Client: A phenylalanine on a helix of the target, the HTH-type transcriptional regulator PuuR, sits at the heart of my minibinder's site.

The target sequence is: MNRASSPTETGIGARLRHIRKAQGLTLEQLAKRSGLDKSFLSRLEREAAAASVASLLKVCAALGIQPGVLFEAPKTRLVRKDEAVAAHFGGVGVQDHILSRGLDGEVMVLRTEIAPGGHGGEEPYRFPANTDFITVLKGQLTVWVAEEEYRLGPGDSLTFSGRDPHTWRNPGPTPTVVIWVLCPAP

The starting binder is: MTYKVKIEVKEDGKIEEETFIFTKEQLKRFKEYLESLKGVEFSEVLDEKLDEVEIDVDLSGENR

The predicted pose of the binder on its target:
């Protein structure tokens, strides 16, 4: 299996193979336990065949796992710069890209690019995150939290509650790049 | 946080059901998987008071 399937690949087959091998089971043993054909299971693990929901549940029962484990986020995920998904959270002159949602949604990490004069909105807003963390990689950022003003330059960081009203602006003449960390992920 | 997810699978006039435990993220990904399948219809019923979800999957795939 040297080739990634289409962009819609779920990775279920690879996960099944991993779990089966971790339990020390051969495909023949899994076939006996699940009542499914050995060649079908082989193709499923290689992503060369799709499982019906019924077949998937039989495999899970045979492995003694809850089917939800097949739908967990990967333990390790590489996101290349050009693969980051764009996000739209509002604001003017702003582009957000999602760098991470953590392993199980416990954090969201964004790369935010802010044009000169770009801002988070004319009115402060609240976000349903217990903790917001910002660090500036390039440029300048002014942040207001609960009407207190904070001026950040490269390397500066600010931590605050997303539940407090806040907004921000790039006051400088050049683009600003920041990393936002939101806990938990919205 | 986990949900009790009752999955009812309808195929060839038979209905089989079983209840499983999913986290919120697992359930979200499972629903995305179902949406990606061709010829499969499903519906969801959420009971927020009990953190319970029923997912009905129809594998008949036949014309009507």
């Amino acid at each position: 299996m040297n080739r990634a399937s289409s962009p819609t690949e779920t990775g279920i087959g690879a996960r099944l193979r991993h779990i089966r091998k971790a339990q020390g089971l051969t495909l023949e043993q899994l076939a006996k336990r699940s009542g499914l054909d050995k060649s079908f299971l082989s193709r499923l693990e290689r992503e060369a065949a799709a499982a019906s929901v019924a077949s998937l549940l039989k495999v899970c029962a045979a492995l003694g796992i809850q089917p939800g484990v097949l739908f967990e986020a990967p333990k390790t995920r590489l996101v290349r710069k050009d693969e980051a998904v764009a996000a739209h959270f509002g604001g003017v002159g702003v582009q957000d890209h999602i760098l991470s949602r953590g392993l199980d949604g416990e954090v969201m990490v964004l790369r935010t690019e802010i044009a000169p004069g770009g801002h988070g909105g004319e009115e402060p807003y609240r976000f349903p995150a217990n903790t917001d963390f910002i660090t500036v990689l390039k440029g300048q950022l002014t942040v207001w939290v609960a009407e207190e003003e904070y001026r950040l330059g490269p390397g500066d960081s600010l931590t605050f509650s997303g539940r407090d009203p806040h907004t921000w602006r790039n006051p400088g003449p050049t683009p600003t790049v920041v990393i936002w960390v939101l806990c938990p992920a919205p | 946080m986990t949900y009790k997810v009752k999955i009812e699978v309808k195929e060839d006039g038979k209905i089989e059901e079983e209840t499983f435990i999913f986290t919120k993220e697992q359930l979200k990904r499972f629903k995305e998987y179902l949406e990606s399948l061709k010829g499969v219809e499903f519906s969801e019923v959420l009971d927020e008071k009990l953190d319970e979800v029923e997912i009905d999957v129809d594998l008949s795939g036949e014309n009507r």

How do they meet?

Consultant: That is target Phe71, met by Arg29, Phe30 and Tyr33 of the binder's helix. The binder's strands reach target Val53, Leu57 and Gln66 through Gly68. All structures and binding changes here are computed from modelled interfaces, not measured.

Client: What does Val9Ile/Arg64Gln do to the binder? Val9, on the first strand, grazes target Val53, Ala54 and Leu57; terminal Arg64 has no steady partner.

Consultant: Predicted binding is about the same, so the starting design stays. Ile9 rests against target Leu57 and Gln64 brushes target Ser52, apparently adding little.

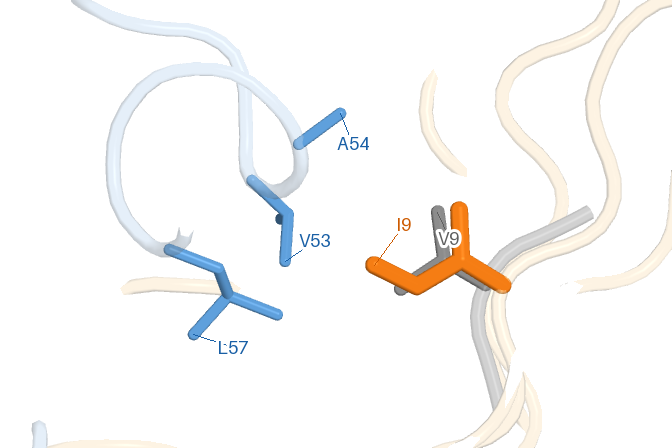
Val9Ile is shown beside target Val53, Ala54 and Leu57, with the old side chain gray, the new one orange and target residues blue. In every panel, a dashed line is a polar contact in that particular model; some don't hold up in repeat predictions, and the text doesn't count them.

Client: And Val9Ile/Phe22Met/Leu59Glu? Phe22, on the second strand, lies against target Pro67 and Gly68; Leu59, on the fourth, skims target Ser52 through Ala54.

Consultant: This variant is predicted to bind better and becomes the best design so far. Ile9 packs against target Val53, Ala54 and Leu57, and Met22 keeps the old partners. Glu59 hydrogen-bonds to the backbone of target Val53 and Ala54. A carboxylate plausibly suits the exposed amides at the start of that helix, though no change is isolated.

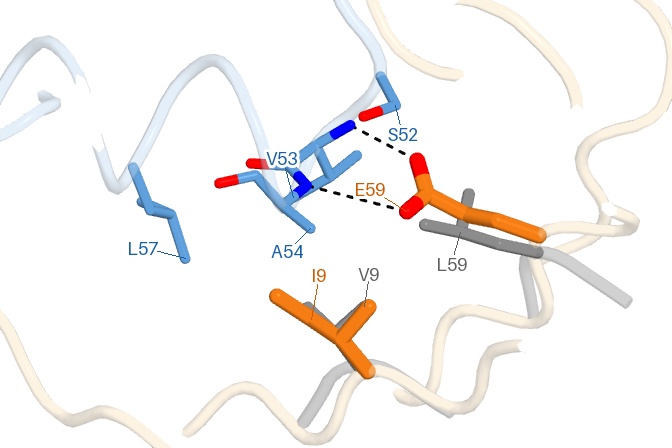
Leu59Glu and Val9Ile are shown with target Ser52, Val53, Ala54 and Leu57.

Client: Building on that, what about Lys6His/Glu11Lys in the first strand? Lys6 has no lasting target contact, and Glu11 just reaches target Ala54.

Consultant: It brings a large predicted loss. Neither new residue holds on to the target, so the contacts don't explain it.

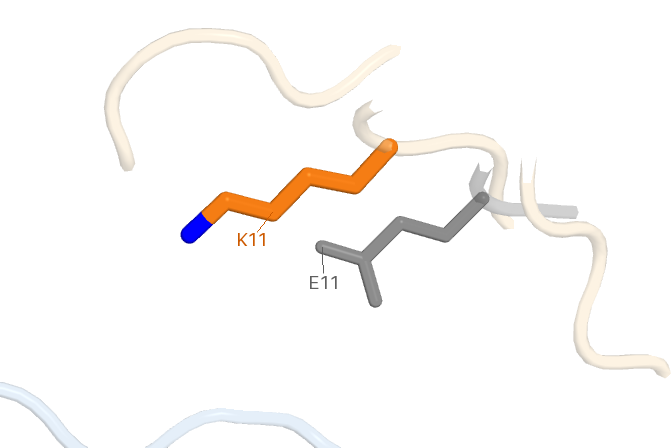
Glu11Lys is shown with the old binder laid onto the new pose and no target residue close enough to draw.

Client: How about Phe30Trp/Tyr33Ser/Arg64Ala? Both rings touch target Phe71; Tyr33 also meets target Ile12 and Leu56 and hydrogen-bonds to Ala51's backbone. Arg64 now grazes target Phe40, Ala50 and Ser55.

Consultant: It is predicted to bind far worse, with no reliable placement. Serine may leave a hydrophobic patch uncovered, or tryptophan may crowd it.

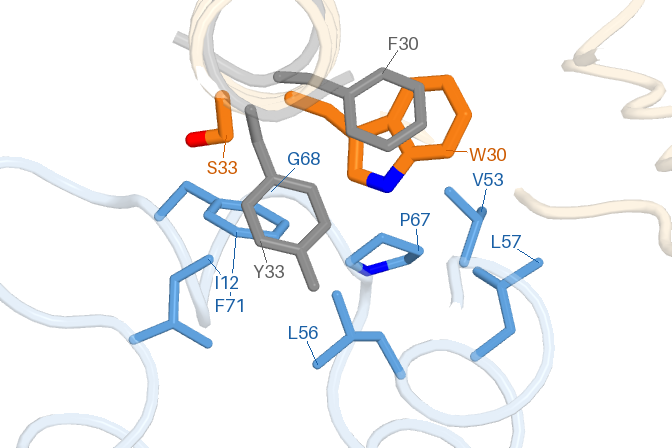
Tyr33Ser and Phe30Trp appear near target Ile12, Leu56 and Phe71.

Client: What of Ile21Val/Ser60Asp? Strand residue Ile21 lightly touches target Gln66, while loop residue Ser60 has no regular partner.

Consultant: Predicted binding hardly moves, and neither change is kept. Val21 hydrogen-bonds to target Gln66 through its own backbone, which probably depends little on the side chain.

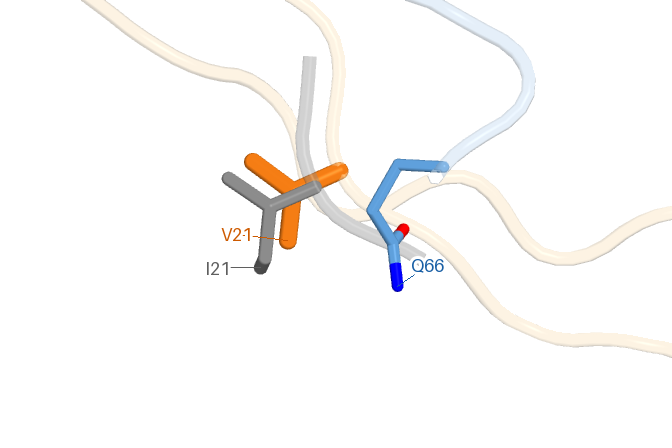
Ile21Val is shown beside target Gln66.

Client: And Arg29Glu/Tyr33Phe? Arg29 lies along target Phe71 through Ala73 and bonds to Phe71's backbone, near positively charged target Arg15. Tyr33 bonds to target Ala51.

Consultant: The pair is predicted to destabilize the complex. Glu29 retains only packing against target Phe71; Phe33 keeps the hydrophobic contacts but lacks the hydroxyl. Either lost hydrogen bond could be responsible.

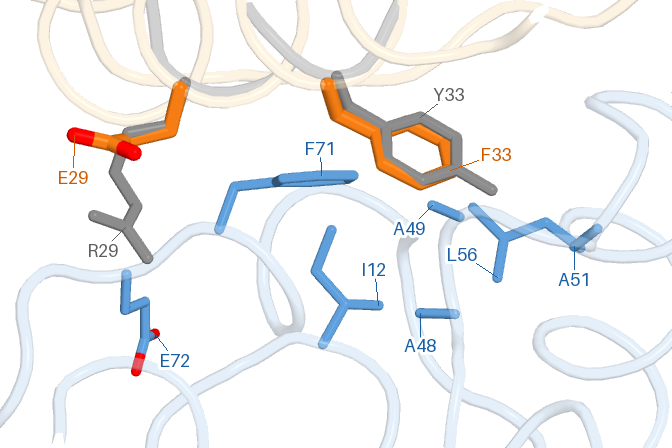
Tyr33Phe and Arg29Glu appear with target Ile12, Ala51, Leu56 and Phe71.

Client: What about Gln26Glu/Arg29Glu/Glu59Ala? Helix residue Gln26 touches target Gly68, Phe71 and Glu72, bonding to Gly68's backbone. Arg29 and Glu59 also bond to target backbone.

Consultant: Binding is predicted to be far weaker, and the pose is uncertain. Alanine cannot replace Glu59's hydrogen bonds, and the new acids might repel target Glu72.

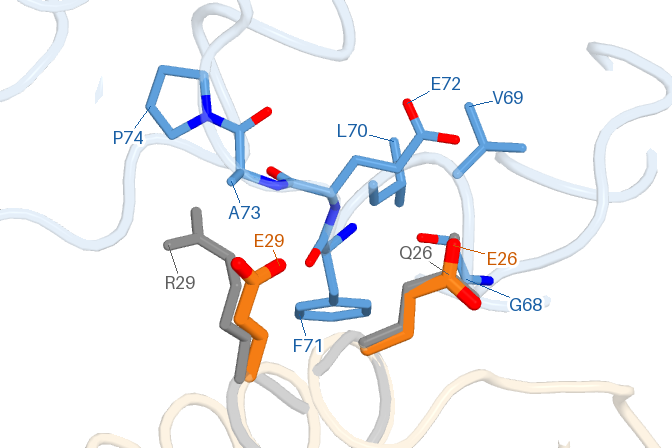
Arg29Glu and Gln26Glu are laid onto the earlier design's pose, near target Gly68, Phe71 and Glu72.

Client: How does Arg29Lys/Phe30Leu/Leu37Val fare? Arg29 and Phe30 contact target Phe71; loop residue Leu37 skims target Ala50, Ala51 and Val53.

Consultant: The predicted loss is large, and no dependable pose emerges. These changes preserve charge and hydrophobic character, so shape may matter here.

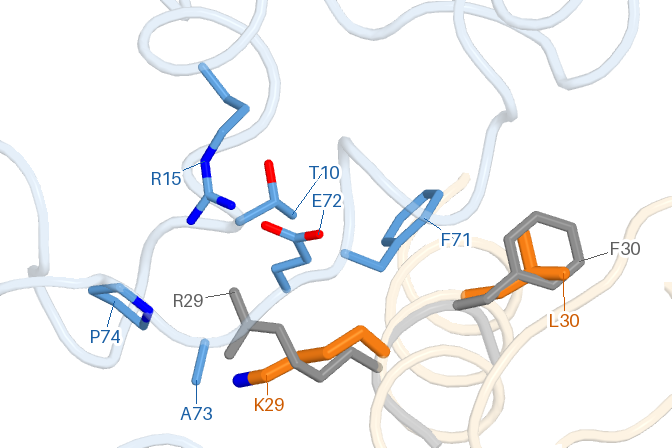
Arg29Lys and Phe30Leu are overlaid on the earlier design's pose, near target Arg15 and Phe71.

Client: And Phe20Val/Gln26Met/Glu59Asp? Strand residue Phe20 rests on target Pro67, while Gln26 and Glu59 make their bonds to target backbone.

Consultant: This variant is predicted to bind far more weakly, with no trustworthy placement. Valine's smaller surface, methionine's lack of an amide and aspartate's shorter reach could each contribute.

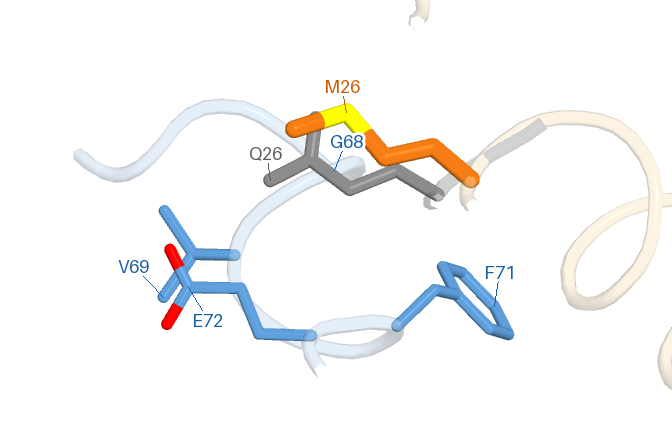
Gln26Met is laid onto the earlier design's pose, beside target Gly68, Phe71 and Glu72.

Client: What happens with Ile9Glu/Tyr33Ile/Glu59Gln? Ile9 covers target Val53, Ala54 and Leu57, Tyr33 covers target Ile12, Leu56 and Phe71, and Glu59 caps the target's helix.

Consultant: It is predicted to destabilize the complex greatly, leaving the contacts unresolved. Placing a charge against hydrophobic residues and removing the tyrosine ring are both plausible costs.

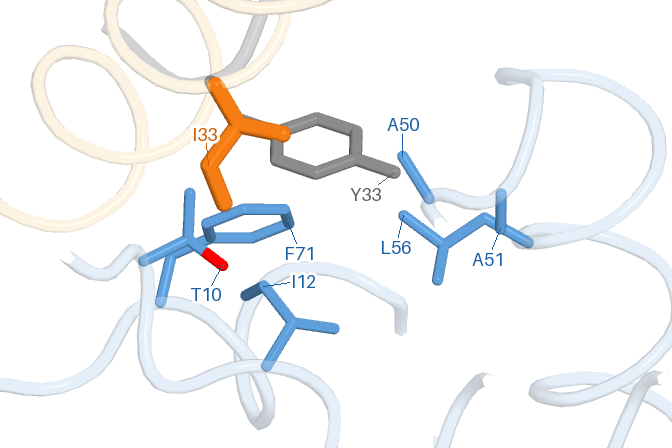
Tyr33Ile is overlaid on the earlier design's pose, among target Ile12, Ala51, Leu56 and Phe71.

Client: And Phe30Leu/Leu37Phe? Phe30 meets target Phe71, and Leu37 has those light contacts around target Ala51.

Consultant: The result is a large predicted loss. Leu30 still touches target Phe71 and Phe37 settles against target Ala50 and Ala51, while Met22 trades target Pro67 for Phe71. The missing ring or the bulkier loop may disturb the fit.

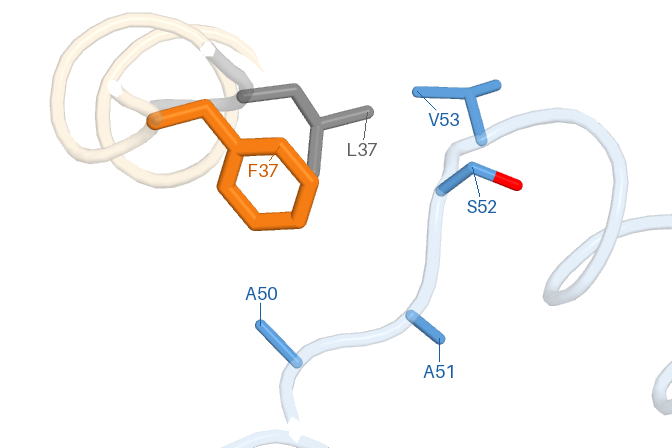
Leu37Phe is shown with target Ala50, Ala51, Ser52 and Val53.

Client: What about Arg29His/Phe30Met/Glu59Tyr? Arg29 and Phe30 adjoin target Phe71, and Glu59 bonds to target Val53 and Ala54.

Consultant: It is predicted to bind much worse. His29 keeps the bond to target Phe71, which Met30 also touches. Tyr59 bonds to target Val53 but not Ala54, and Ile9 loses target Leu57. Poorer helix capping or the absent Phe30 ring may contribute.

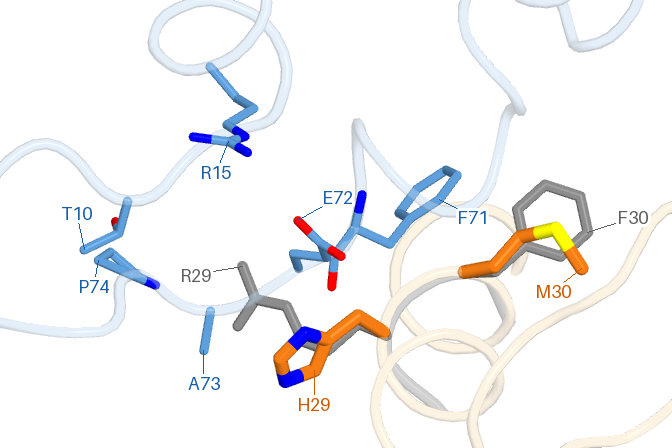
Arg29His and Phe30Met appear near target Arg15, Phe71 and Glu72.

Client: How about Glu11Lys/Arg64Gln? Glu11 grazes target Ala54, and Arg64 brushes target Phe40, Ala50 and Ser55.

Consultant: Predicted binding is essentially unchanged, so neither is carried forward. Gln64 lies against target Phe40 and hydrogen-bonds to target Asp37, while its backbone bonds to target Ser52 and Ser55. Those contacts may be worth little, or Lys11 may offset them.

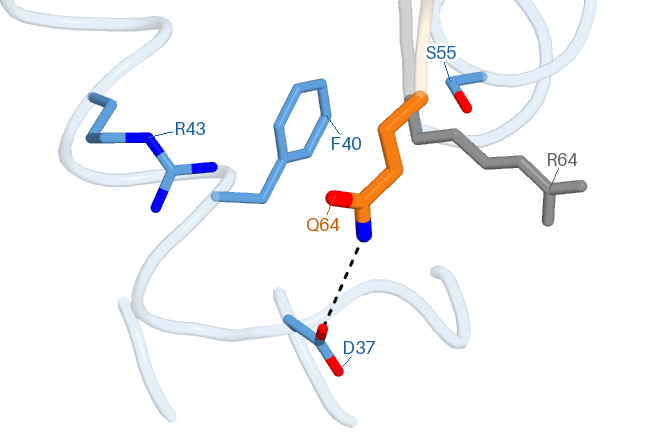
Arg64Gln is shown with target Asp37, Phe40, Arg43 and Ser55.

Client: And Glu59Met/Asn63Ser? Besides its hydrogen bonds, Glu59 packs against target Ser52 and Val53. Asn63, in the tail, has no steady partner.

Consultant: This variant is predicted to bind more weakly. Met59 preserves the packing without the hydrogen bonds, suggesting that they matter, although Arg29 also loses its bond to target Phe71.

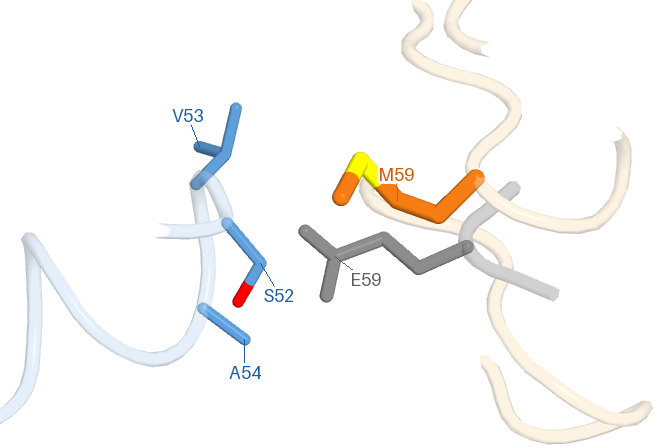
Glu59Met is shown beside target Ser52, Val53 and Ala54.

Client: What about Leu34Met/Arg64Gln? Helix residue Leu34 only just reaches target Val53, and Arg64 sits loosely by target Phe40, Ala50 and Ser55.

Consultant: It is predicted to bind far more tightly and becomes the best design so far. Met34 packs against target Val53; Gln64 meets target Phe40, its backbone bonding to target Ser52 and Ser55. Met22 also gains target Phe71, and Leu37 target Ser52. Earlier Gln64 variants were neutral, so flexible Met34 may improve the fit, alone or together with Gln64.

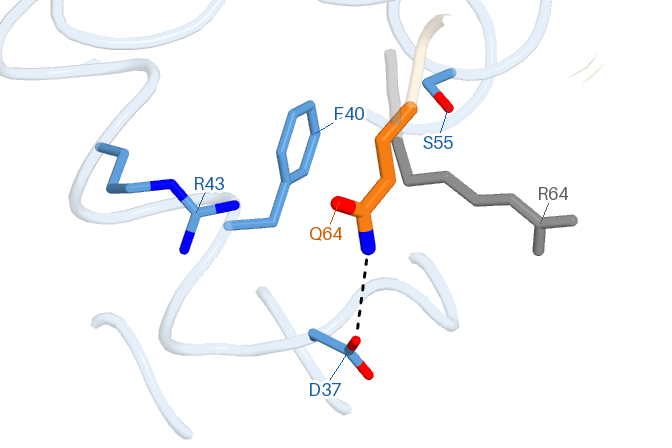
Arg64Gln appears among target Asp37, Phe40, Arg43 and Ser55.

Client: From there, what does Phe20Pro/Glu48Pro do? Phe20 lies against target Leu57 and Pro67; loop residue Glu48 has no lasting target contact.

Consultant: A large loss is predicted. Pro20 keeps only target Pro67, Met22 loses target Pro67 and Phe71, and binder Thr23 loses its packing against target Asp104. Proline lacks a backbone amide hydrogen and may distort the strand, though Pro48 could contribute too.

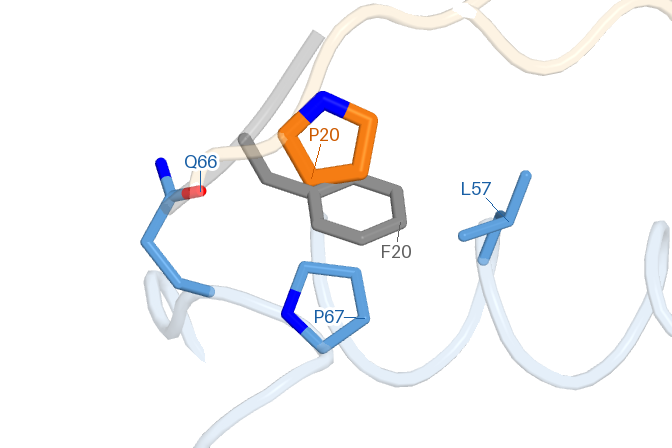
Phe20Pro is shown with target Leu57, Gln66 and Pro67.

Client: Which design is best overall?

Consultant: The one carrying Val9Ile/Phe22Met/Leu34Met/Leu59Glu/Arg64Gln. It is predicted to bind far better than the start, with a confidently modelled interface.

Its sequence is: MTYKVKIEIKEDGKIEEETFIMTKEQLKRFKEYMESLKGVEFSEVLDEKLDEVEIDVDESGENQ

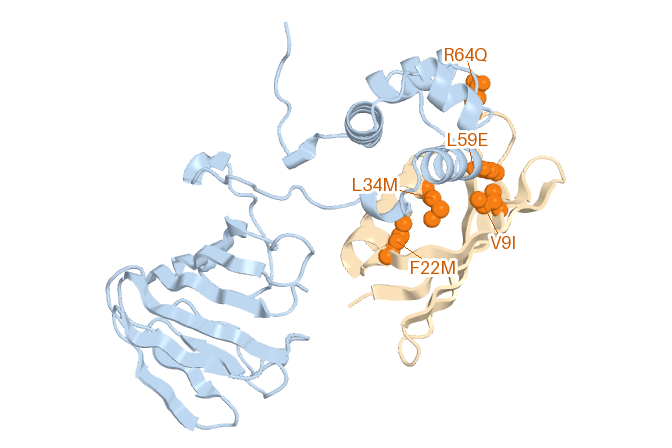
The whole final complex is shown with the target pale blue, the binder pale orange and side chains that differ from the start as orange spheres.

Client: So what does this target want from a binder?

Consultant: The predictions favor hydrophobic cover edged by hydrogen bonds to target backbone, though grouped changes make each position's role an inference. Around target Phe71, they favor aromatic Phe30 and Tyr33, with Met22 alongside. Over target Val53, Leu57 and Pro67, they favor nonpolar side chains: Ile9, Phe20, Met34 and Val57.

At the edges, they favor Glu59 capping the target helix at Val53 and Ala54, and Gln26 and the Tyr33 hydroxyl reaching target Gly68 and Ala51, respectively. Arg29 suits the place beside target Phe71, and Gln64 fits by target Phe40.

They argue against removing those aromatic rings, replacing Glu59 or Arg29, putting charge on the hydrophobic patch, or placing proline in the contacting strand.